Binding the NusG-like N-terminal domain-containing protein from Prevotellaceae poses a problem of mixed chemistry. The site combines strand backbone, greasy side chains and charged groups, and a 64-residue minibinder must make up for the water it displaces from each.

Target: MNKESRNNTSALPNADSRRGGKIPSSARLTSCTSPEVRSDAAENSQTGVSSDYAQEGKEQWFVLRATYGRTSQALDALRAKNVETYLPMHYVIKEIDGKRKLIHEPLLPNIIFARMTRQKTHDFVKEPASTAKWLKYYTDKTKPVERSTGKNPPVTIPDNEMLNFINATSVKNEHSGMMPSERVHYKSGDLVQIIKGDFTGVIGRVARAGGQQRVAIDIEGLGTFVTAYIPNDFMVILKYDVK

Starting binder: MKIKTININVPSADKNSEEEAIRYAKIAFEIIFPDDEFLEGKVLGKPIKLGNFYIYKVEFEVKE

Computed backbone of the complex, before any changes:
Amino acid sequence: MNKESRNNTSALPNADSRRGGKIPSSARLTSCTSPEVRSDAAENSQTGVSSDYAQEGKEQWFVLRATYGRTSQALDALRAKNVETYLPMHYVIKEIDGKRKLIHEPLLPNIIFARMTRQKTHDFVKEPASTAKWLKYYTDKTKPVERSTGKNPPVTIPDNEMLNFINATSVKNEHSGMMPSERVHYKSGDLVQIIKGDFTGVIGRVARAGGQQRVAIDIEGLGTFVTAYIPNDFMVILKYDVK
Amino acid sequence: MKIKTININVPSADKNSEEEAIRYAKIAFEIIFPDDEFLEGKVLGKPIKLGNFYIYKVEFEVKE
């Protein structure tokens, strides 16, 4: 219902209606027509001069936090709207009744990674969405508060960095996991690519954690993931040049 | 604009490895230069086979 068609009554420019959600304010903007259209489009699409416009159209990975017990509901709600999601799991050994058991549980309790535009996040985290009561952004406290919201910005993760994180966290290994940054020790801090073993393809910095050489992946605003032990011959140091 | 290049290793068993090299290169640069915006990447020249992997030289234009 509510196709703009109601105002088909205004039927009129109906083309109707222009663009959904016609942008009435663009009425002045529409006075700028071709031939500038070609240049405007190119500039707008390339420069992102209107940051809100460009950013609203760009899908990003957001980190969402659900209240305890509602993570499954949040996944269902996101997936019902065809949002791409990731819930990292990991293996941990726990002692139950005097026996060691391998348990598969969330790596980050109550956290869901979801890929969508910032505008679409409003369907889940802002009123009047029913989920807004228990599904919130995970915010990046390392960055300045946004003037428009009065809050720190949401943590976002670029697609390729997220793929790297997914590749690392999907490995079945009880020795990898999230660690507090102070337990991760960087001597050289070399950036490496893992080229052998279960973590092949993962890129990160060489670190020591838990008394062993590992590769660390820092997600700005969220924390540090470390692999299992990685021997020297399973990785190569990445070399780059800037001109 | 600046130009940045990096050598990236891809296992030689992956027959369609150029796209992978570009993806890995972008990951690496986003870690090294988190504040930069990297535009379309491209592979320069032919890869070098070394042992069980190919080494690609990947170039990005960078918007600061």
């Amino acid at each position: 219902m509510n196709k703009e068609s109601r105002n088909n009554t205004s039927a009129l420019p109906n083309a109707d209606s222009r663009r959904g959600g016609k942008i009435p304010s663009s009425a002045r903007l529409t006075s700028c027509t071709s031939p500038e259209v070609r240049s405007d489009a190119a500039e707008n699409s390339q420069t992102g001069v209107s940051s809100d416009y460009a950013q609203e159209g760009k899908e990003q990975w957001f980190v969402l936090r659900a209240t305890y017990g509602r993570t499954s509901q949040a996944l269902d709600a996101l997936r019902a709207k065809n949002v791409e999601t990731y819930l990292p799991m990991h293996y941990v050994i726990k002692e139950i009744d005097g026996k060691r058991k391998l348990i598969h549980e969330p790596l980050l309790p109550n956290i869901i990674f979801a890929r969508m535009t910032r505008q679409k996040t409003h369907d889940f985290v802002k009123e009047p969405a029913s989920t807004a009561k228990w599904l919130k952004y995970y915010t990046d406290k390392t960055k300045p508060v946004e003037r428009s919201t009065g809050k720190n910005p949401p943590v976002t993760i670029p697609d390729n960095e997220m793929l790297n994180f997914i590749n690392a966290t999907s490995v079945k290994n009880e020795h990898s996991g999230m660690m507090p940054s102070e337990r991760v020790h960087y001597k050289s801090g070399d950036l490496v690519q893992i080229i052998k073993g279960d973590f092949t393809g993962v890129i990160g910095r060489v670190a020591r954690a838990g008394g062993q050489q590992r590769v660390a992946i820092d997600i700005e605003g969220l924390g540090t993931f470390v692999t299992a032990y990685i021997p020297n011959d399973f990785m190569v140091i990445l070399k780059y040049d800037v001109k | 604009m600046k130009i940045k290049t990096i050598n990236i290793n891809v296992p030689s068993a992956d027959k369609n490895s150029e796209e992978e090299a570009i993806r890995y290169a972008k990951i690496a640069f986003e870690i090294i230069f988190p504040d930069d915006e990297f535009l379309e990447g491209k592979v320069l020249g032919k890869p070098i086979k070394l042992g069980n992997f190919y080494i690609y030289k990947v170039e990005f234009e960078v918007k600061e």

All structures and outcomes here are computed, not measured, and real binding may differ. Each candidate is compared with the parent sequence, the best design so far. Changes are always in the binder, and residues with three-digit numbers always belong to the target.

## Candidate 1

Q: Ile8, in the binder's first strand, rests against Leu238, and Tyr24, in its helix, covers Gly201 and Ile203. What's the verdict on p.Ile8Met + p.Tyr24Leu?

A: Neutral. Predicted binding is about the same, so the parent stays. Met8 keeps Leu238 and adds Ile203, while Leu24 keeps only Ile203. The gain and loss may cancel.

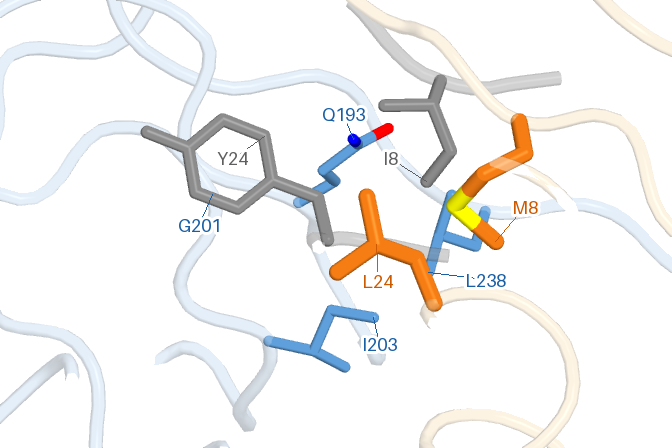
Changes p.Ile8Met + p.Tyr24Leu near target Gly201, Ile203 and Leu238, with old side chains gray, new ones orange and target residues blue. These views use one predicted model apiece and draw its polar contacts as dashes; the text goes by what most predictions agree on, which may be fewer bonds.

## Candidate 2

Q: Ile6, in the first strand, lies against Tyr240. With p.Ile6Trp, is binding tightened or loosened?

A: Greatly loosened, by the look of the prediction, and the change is dropped. No reliable bound arrangement emerges. The bulky indole probably cannot fit where isoleucine does.

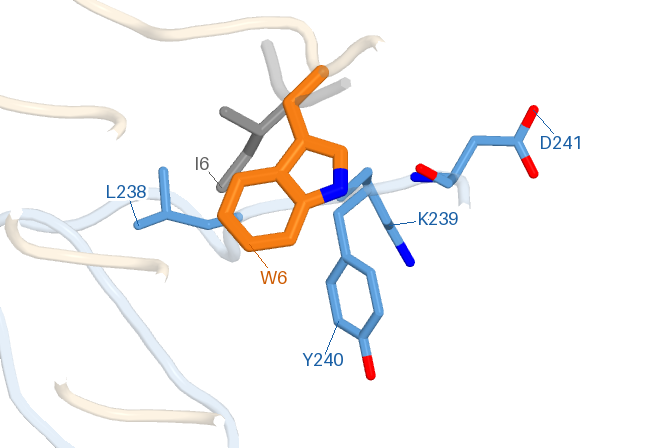
Change p.Ile6Trp, overlaid on the parent's pose, near target Leu238 and Tyr240.

## Candidate 3

Q: Asn9, in the first strand, makes a backbone hydrogen bond to Gln193, and Tyr24 covers Gly201 and Ile203. What does p.Asn9His + p.Tyr24Lys do to binding?

A: It sharply weakens predicted binding, and neither change is kept. The binder finds no convincing placement. A charge against greasy Ile203 could be costly, though the histidine may also contribute.

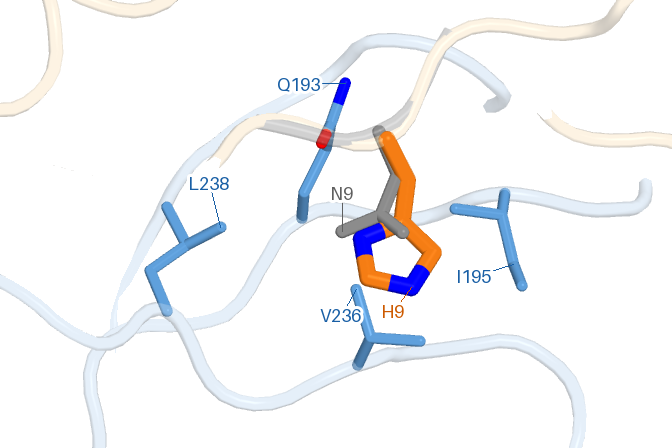
Change p.Asn9His, overlaid on the parent's pose, near target Gln193, Ile195 and Val236.

## Candidate 4

Q: Thr5 pairs backbone to backbone with Asp241. Glu30, in the helix, touches Pro158 and sits near the likewise negative Glu161. Should I prioritize p.Thr5Ser + p.Glu30Asp?

A: Yes, predicted binding rises, and this becomes the parent sequence. Ser5 keeps the backbone bond, while Asp30 only grazes Asn160. The shorter acid may ease repulsion from Glu161, but neither change is tested alone.

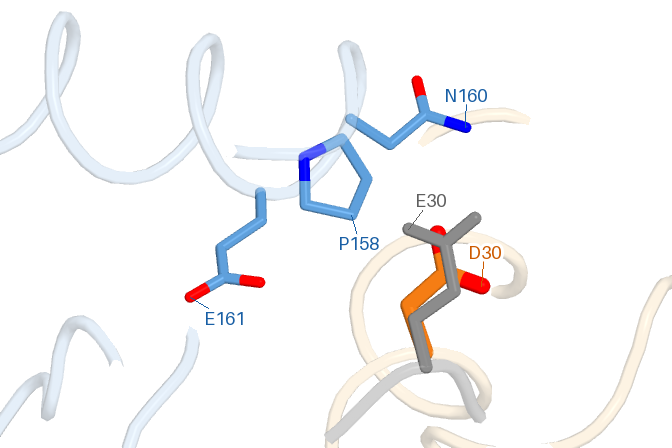
Change p.Glu30Asp near target Pro158, Asn160 and Glu161.

## Candidate 5

Q: Phe29, in the helix, leans on Tyr240. Is binding lower or higher after p.Phe29Leu?

A: Lower, as modelled, so Phe29 stays. Leucine scarcely reaches Tyr240, and the binder shifts. A new salt bridge from binder Lys57 to Asp241 apparently cannot make up for the poorer fit.

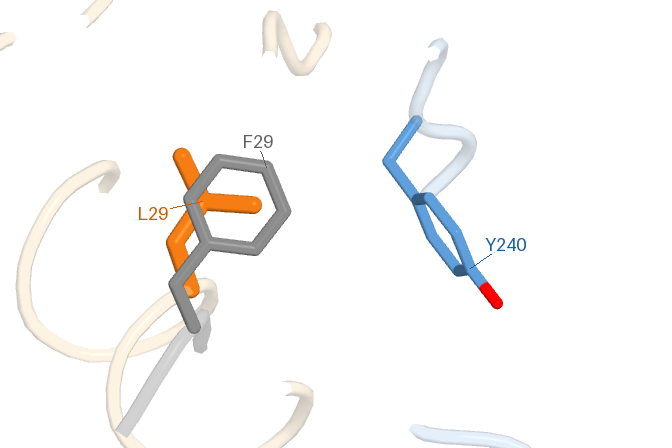
Change p.Phe29Leu beside target Tyr240.

## Candidate 6

Q: Phe33, in the loop after the helix, nestles against Tyr240 and Val242. What's the verdict on p.Phe33Tyr?

A: Strongly unfavourable, with much weaker predicted binding, so the parent stays. No dependable complex forms. The spot seems closely fitted to phenylalanine, perhaps leaving a hydroxyl without room or a partner.

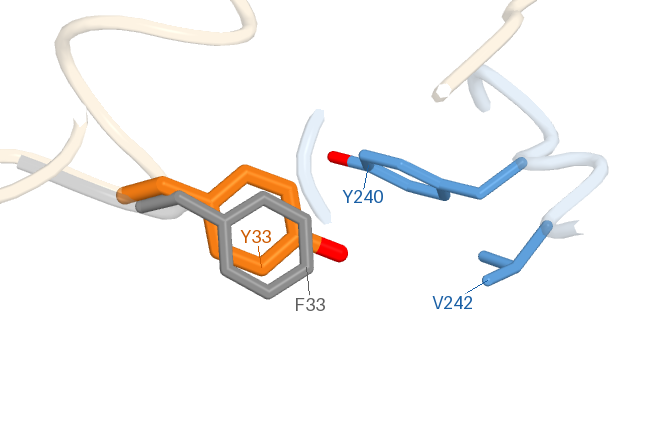
Change p.Phe33Tyr near target Tyr240 and Val242.

## Candidate 7

Q: Ile3 pairs with the Lys243 backbone, Tyr24 covers Gly201 and Ile203, and helix residue Lys26 touches Asn160. With p.Ile3Lys + p.Tyr24Met + p.Lys26Arg, is binding tightened or loosened?

A: Seemingly neither, in the prediction, and the parent stays. Lys3 keeps the backbone bond, which needs no particular side chain. Met24 holds both contacts and adds Gln193, which also gains a hydrogen bond from binder Asn9. Arg26 just brushes Asn160.

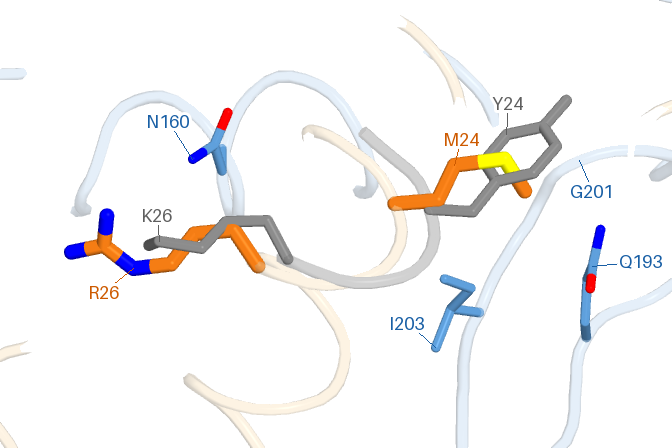
Changes p.Tyr24Met + p.Lys26Arg near target Asn160, Gln193, Gly201 and Ile203.

## Candidate 8

Q: In the current parent, Ile6 touches both Leu238 and Tyr240. What does p.Ile6Thr do to binding?

A: It greatly weakens predicted binding and is discarded. No trustworthy pose remains. Threonine is branched like isoleucine but smaller and polar. Together with the tryptophan result, this suggests a need for a medium-sized hydrophobic group.

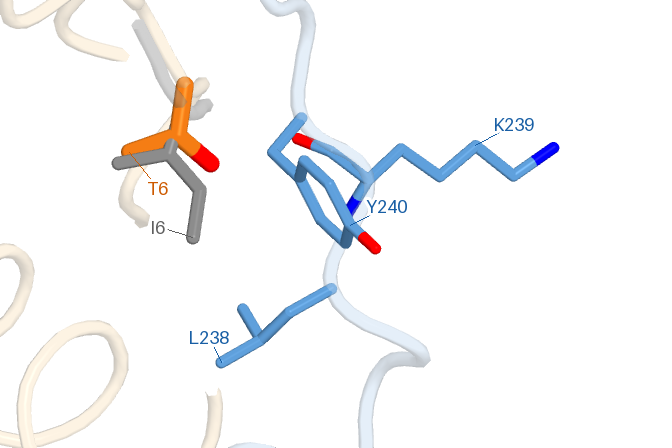
Change p.Ile6Thr, overlaid on the parent's pose, near target Leu238 and Tyr240.

## Candidate 9

Q: Ile3 and Asn9 make backbone bonds to Lys243 and Gln193, respectively, and helix residue Arg23 rests on Leu163. Should I prioritize p.Ile3Leu + p.Asn9Trp + p.Arg23Gln?

A: Yes, binding is expected to rise, and all three enter the parent sequence. Those contacts survive, and Trp9 also covers Ile195 and Val236. The binder shifts, and its Ile8 leaves Leu238. Burying more greasy surface plausibly helps, although the credit cannot be divided.

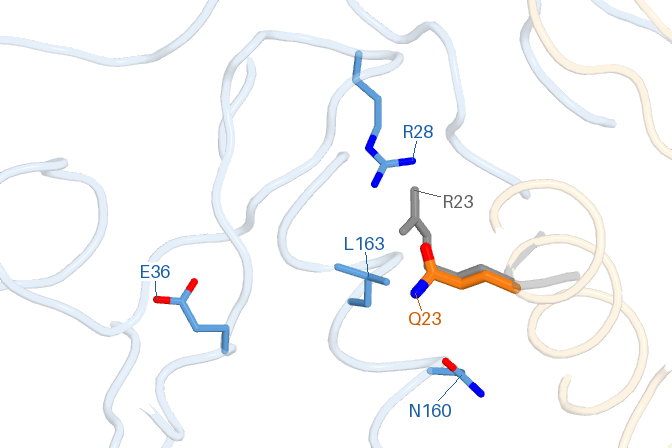
Change p.Arg23Gln near target Arg28, Asn160 and Leu163.

## Candidate 10

Q: Asp14, in a loop, and Glu20, in the helix, have no lasting target contacts, while Tyr24 covers Gly201 and Ile203. Is binding lower or higher after p.Asp14Asn + p.Glu20Lys + p.Tyr24Phe?

A: Neither. Computed binding is essentially the same, and the parent stays. Asn14 and Lys20 remain clear of the target. In a shifted pose, Phe24 keeps only Gly201, and binder Leu3 settles against Lys243. The tyrosine hydroxyl appears dispensable here.

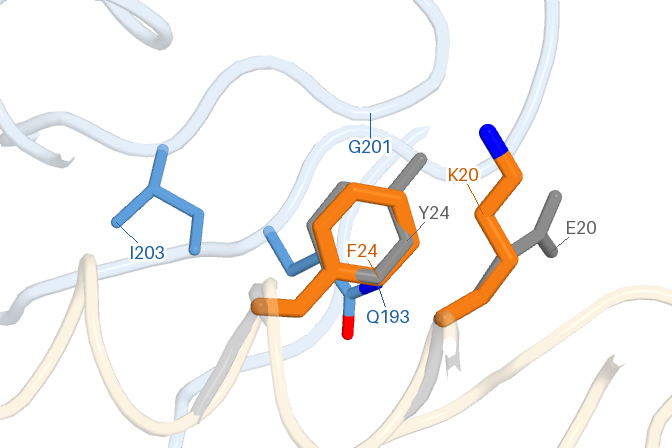
Changes p.Glu20Lys + p.Tyr24Phe, with the parent overlaid on the new pose, near target Gln193, Gly201 and Ile203.

## Candidate 11

Q: Lys2, near the binder's tip, grazes Lys243, and Gln23 rests on Leu163. What's the verdict on p.Lys2Glu + p.Gln23Lys?

A: Neutral. Predicted binding holds, and the parent stays. The binder shifts, with Glu2 against Val242 and Lys23 still on Leu163. Arginine, glutamine and lysine probably all meet that leucine through their carbon stems.

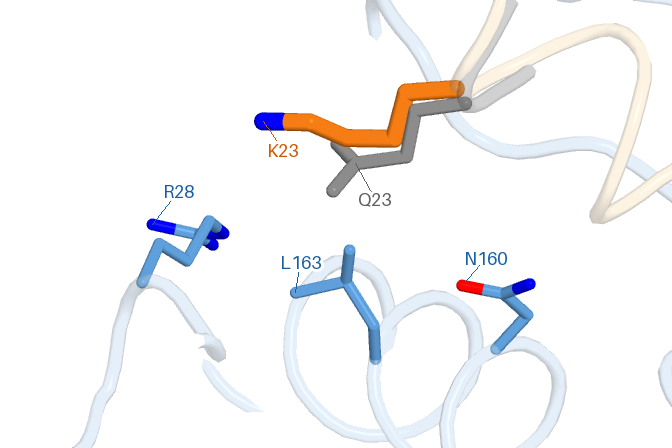
Change p.Gln23Lys near target Arg28, Asn160 and Leu163.

## Candidate 12

Q: Glu20 has no regular partner, while helix residue Ile27 sits against Asn160, Asn164 and Ile203. With p.Glu20Gln + p.Ile27Val, is binding tightened or loosened?

A: Seemingly neither, as modelled, so the parent stays. Gln20 remains free, and Val27 keeps all three contacts. A shift in the pose may make up for the missing carbon.

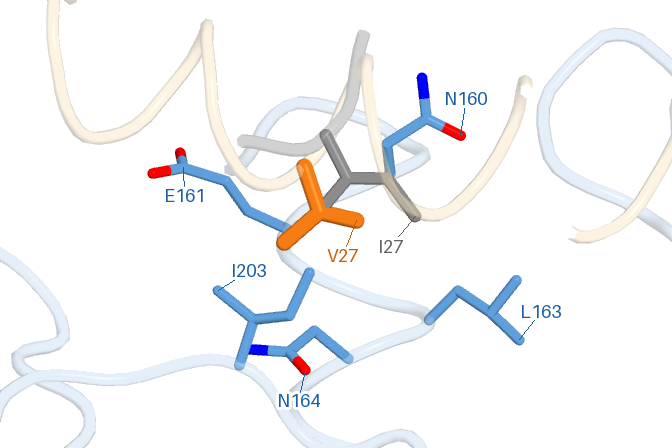
Change p.Ile27Val near target Asn160, Asn164 and Ile203.

## Candidate 13

Q: Asn7, in the first strand, pairs with the Lys239 backbone, and Phe33 lies on Tyr240. What does p.Asn7Ala + p.Phe33Ile do to binding?

A: It weakens predicted binding, and both changes are dropped. The binder shifts, Ala7 merely skims Leu238 and Lys239, and Ile33 loses steady contact. Losing either the strand pairing or the ring could be responsible.

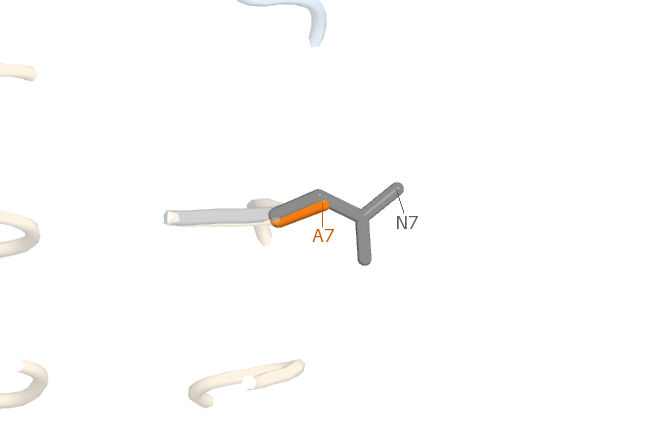
Change p.Asn7Ala, with the parent overlaid on the new pose and no target residue close enough to draw.

## Candidate 14

Q: Lys2 grazes Lys243, and Ile31, late in the helix, presses on Leu191. Should I prioritize p.Lys2Trp + p.Ile31Lys?

A: No, predicted binding falls steeply, and the parent stays. The binder has no credible placement. Putting a charge against Leu191 is the likelier cause, since position 2 is peripheral, but the changes are not separated.

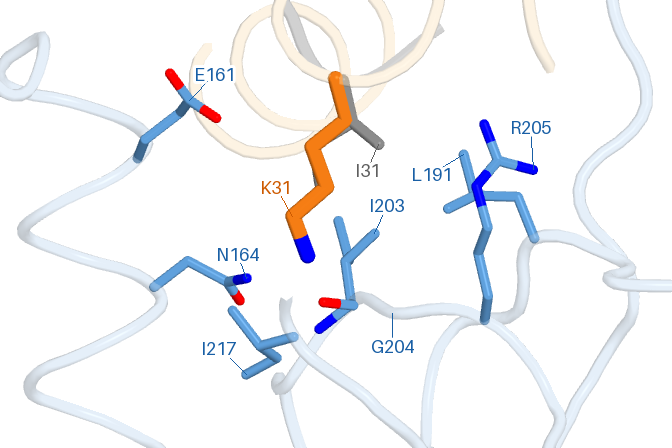
Change p.Ile31Lys, overlaid on the parent's pose, near target Leu191, Ile203 and Arg205.

## Candidate 15

Q: Leu3 pairs with Lys243, Asp14 has no steady partner, and Tyr24 covers Gly201 and Ile203. Is binding lower or higher after p.Leu3Ile + p.Asp14Phe + p.Tyr24Phe?

A: Far lower in the prediction, so none is kept. Ile3 retains its bond, Phe14 finds no partner, and Phe24 keeps only Ile203. As the binder shifts, its Ile8 regains Leu238 and its Gln23 leaves Leu163. These contacts do not explain so large a drop.

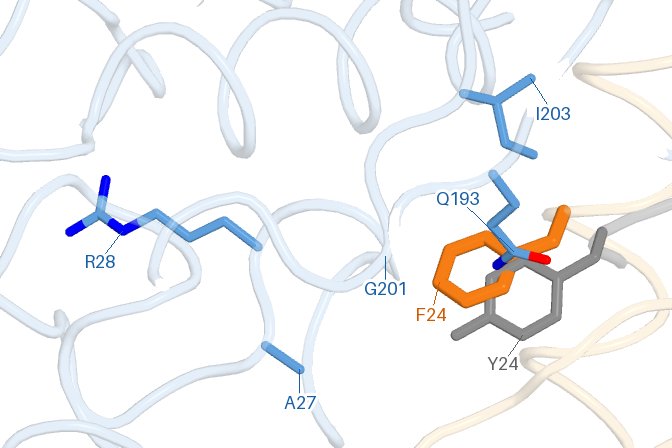
Change p.Tyr24Phe near target Gln193, Gly201 and Ile203.

## Candidate 16

Q: Met1 brushes Lys243, Trp9 bonds to Gln193 and covers Ile195 and Val236, and Phe29 leans on Tyr240. What's the verdict on p.Met1Tyr + p.Trp9Tyr + p.Phe29Trp?

A: Unfavourable, with weaker predicted binding, and the parent stays. In a shifted pose, Tyr1 drifts free and Trp29 still meets Tyr240. Tyr9 keeps Gln193 and Val236 but trades Ile195 for Leu238. That trade, or the extra bulk at 29, may be the cost.

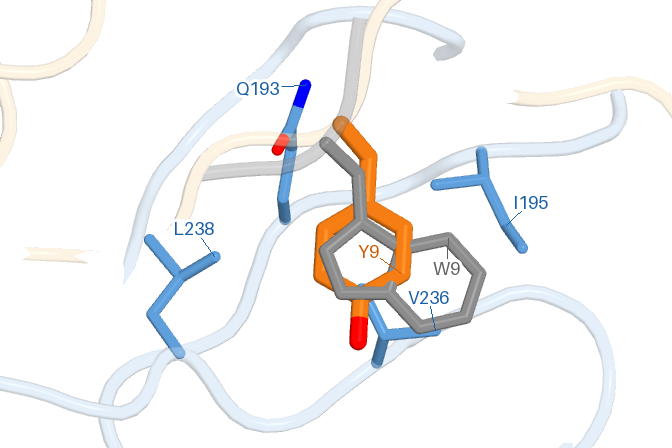
Change p.Trp9Tyr near target Gln193, Ile195, Val236 and Leu238.

## Candidate 17

Q: Phe53, in the binder's fourth strand, rests on Ile195. With p.Phe53Leu, is binding tightened or loosened?

A: Greatly tightened, by the look of the prediction, and this becomes the parent sequence. Leu53 still touches Ile195, but the first strand slides by two residues. Ser5 replaces Leu3 as the backbone partner of Lys243, Asn7 takes over Asp241, and Ile6 replaces Lys4 on Val242. The smaller side chain may make room for this better alignment.

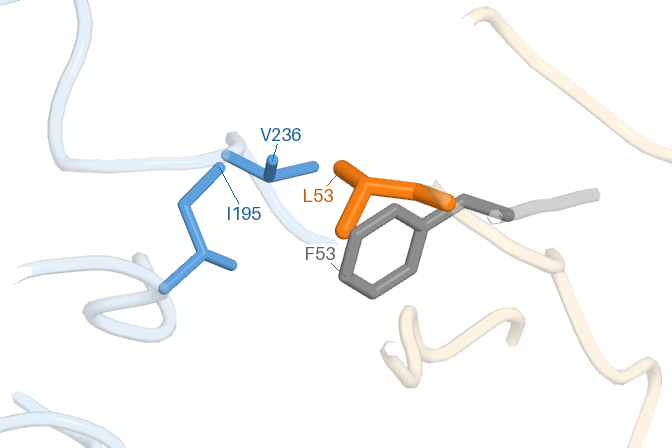
Change p.Phe53Leu near target Ile195 and Val236.

## Candidate 18

Q: Ile8 now lies on Tyr240, and Phe29 has no steady target contact. What does p.Ile8Val + p.Phe29Leu do to binding?

A: It sharply weakens predicted binding, so the parent stays. The binder adopts a different pose, with Val8 just reaching Gln193 and Leu29 just reaching Tyr240. Shrinking both residues may undo the packing that holds the strand in place.

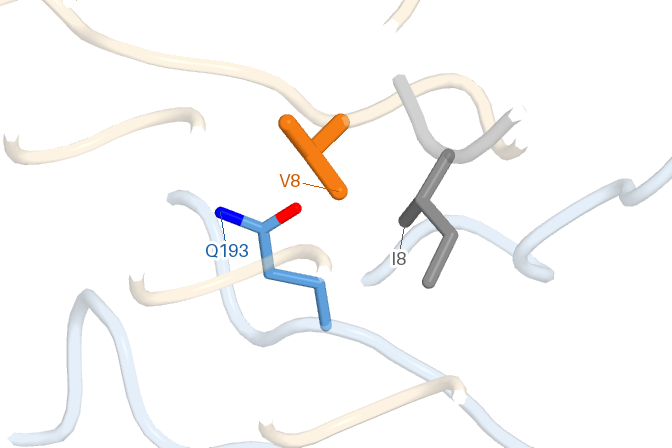
Change p.Ile8Val, with the parent overlaid on the new pose, near target Gln193.

## What this target wants

The best design is candidate 17, predicted to bind far better than the start, with a confidently modelled interface. It carries p.Ile3Leu + p.Thr5Ser + p.Asn9Trp + p.Arg23Gln + p.Glu30Asp + p.Phe53Leu.

Final binder: MKLKSINIWVPSADKNSEEEAIQYAKIAFDIIFPDDEFLEGKVLGKPIKLGNLYIYKVEFEVKE

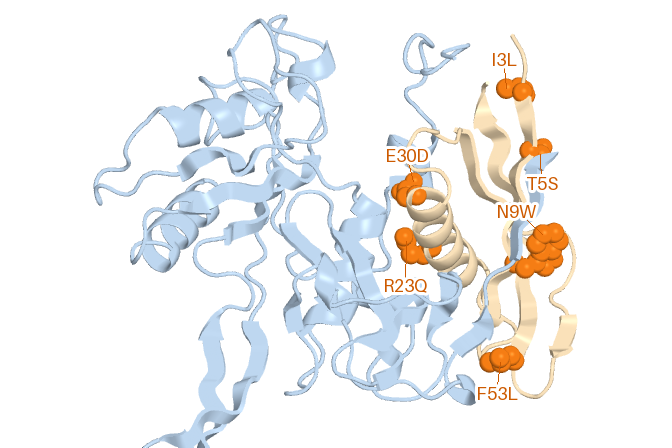
The final complex, with the target pale blue, the binder pale orange and side chains that differ from the start as orange spheres.

The predictions favor a strand whose positions 5, 7 and 9 pair with the backbones of Lys243, Asp241 and Lys239. Between them, isoleucines at 6 and 8 cover Val242 and Tyr240. Trp9 lies along Lys239 to Asp241, while binder Pro11 and Leu53 meet Ile195.

On the helix side, they favor a sizeable uncharged residue at 24 and isoleucine or valine at 27 over Ile203, greasy residues at 31 and 32 on Leu191, and phenylalanine at 29 and 33. Polar Gln23 and Asp30 suit the rim, where both hydrogen-bond to Asn160.

They disfavor bulky or polar replacements at 6, a hydroxyl at 33, leucine at 29 and, less certainly, lysine at 24 or 31. Most of these preferences come from before the strand slides, so they may not all carry over to the final pose.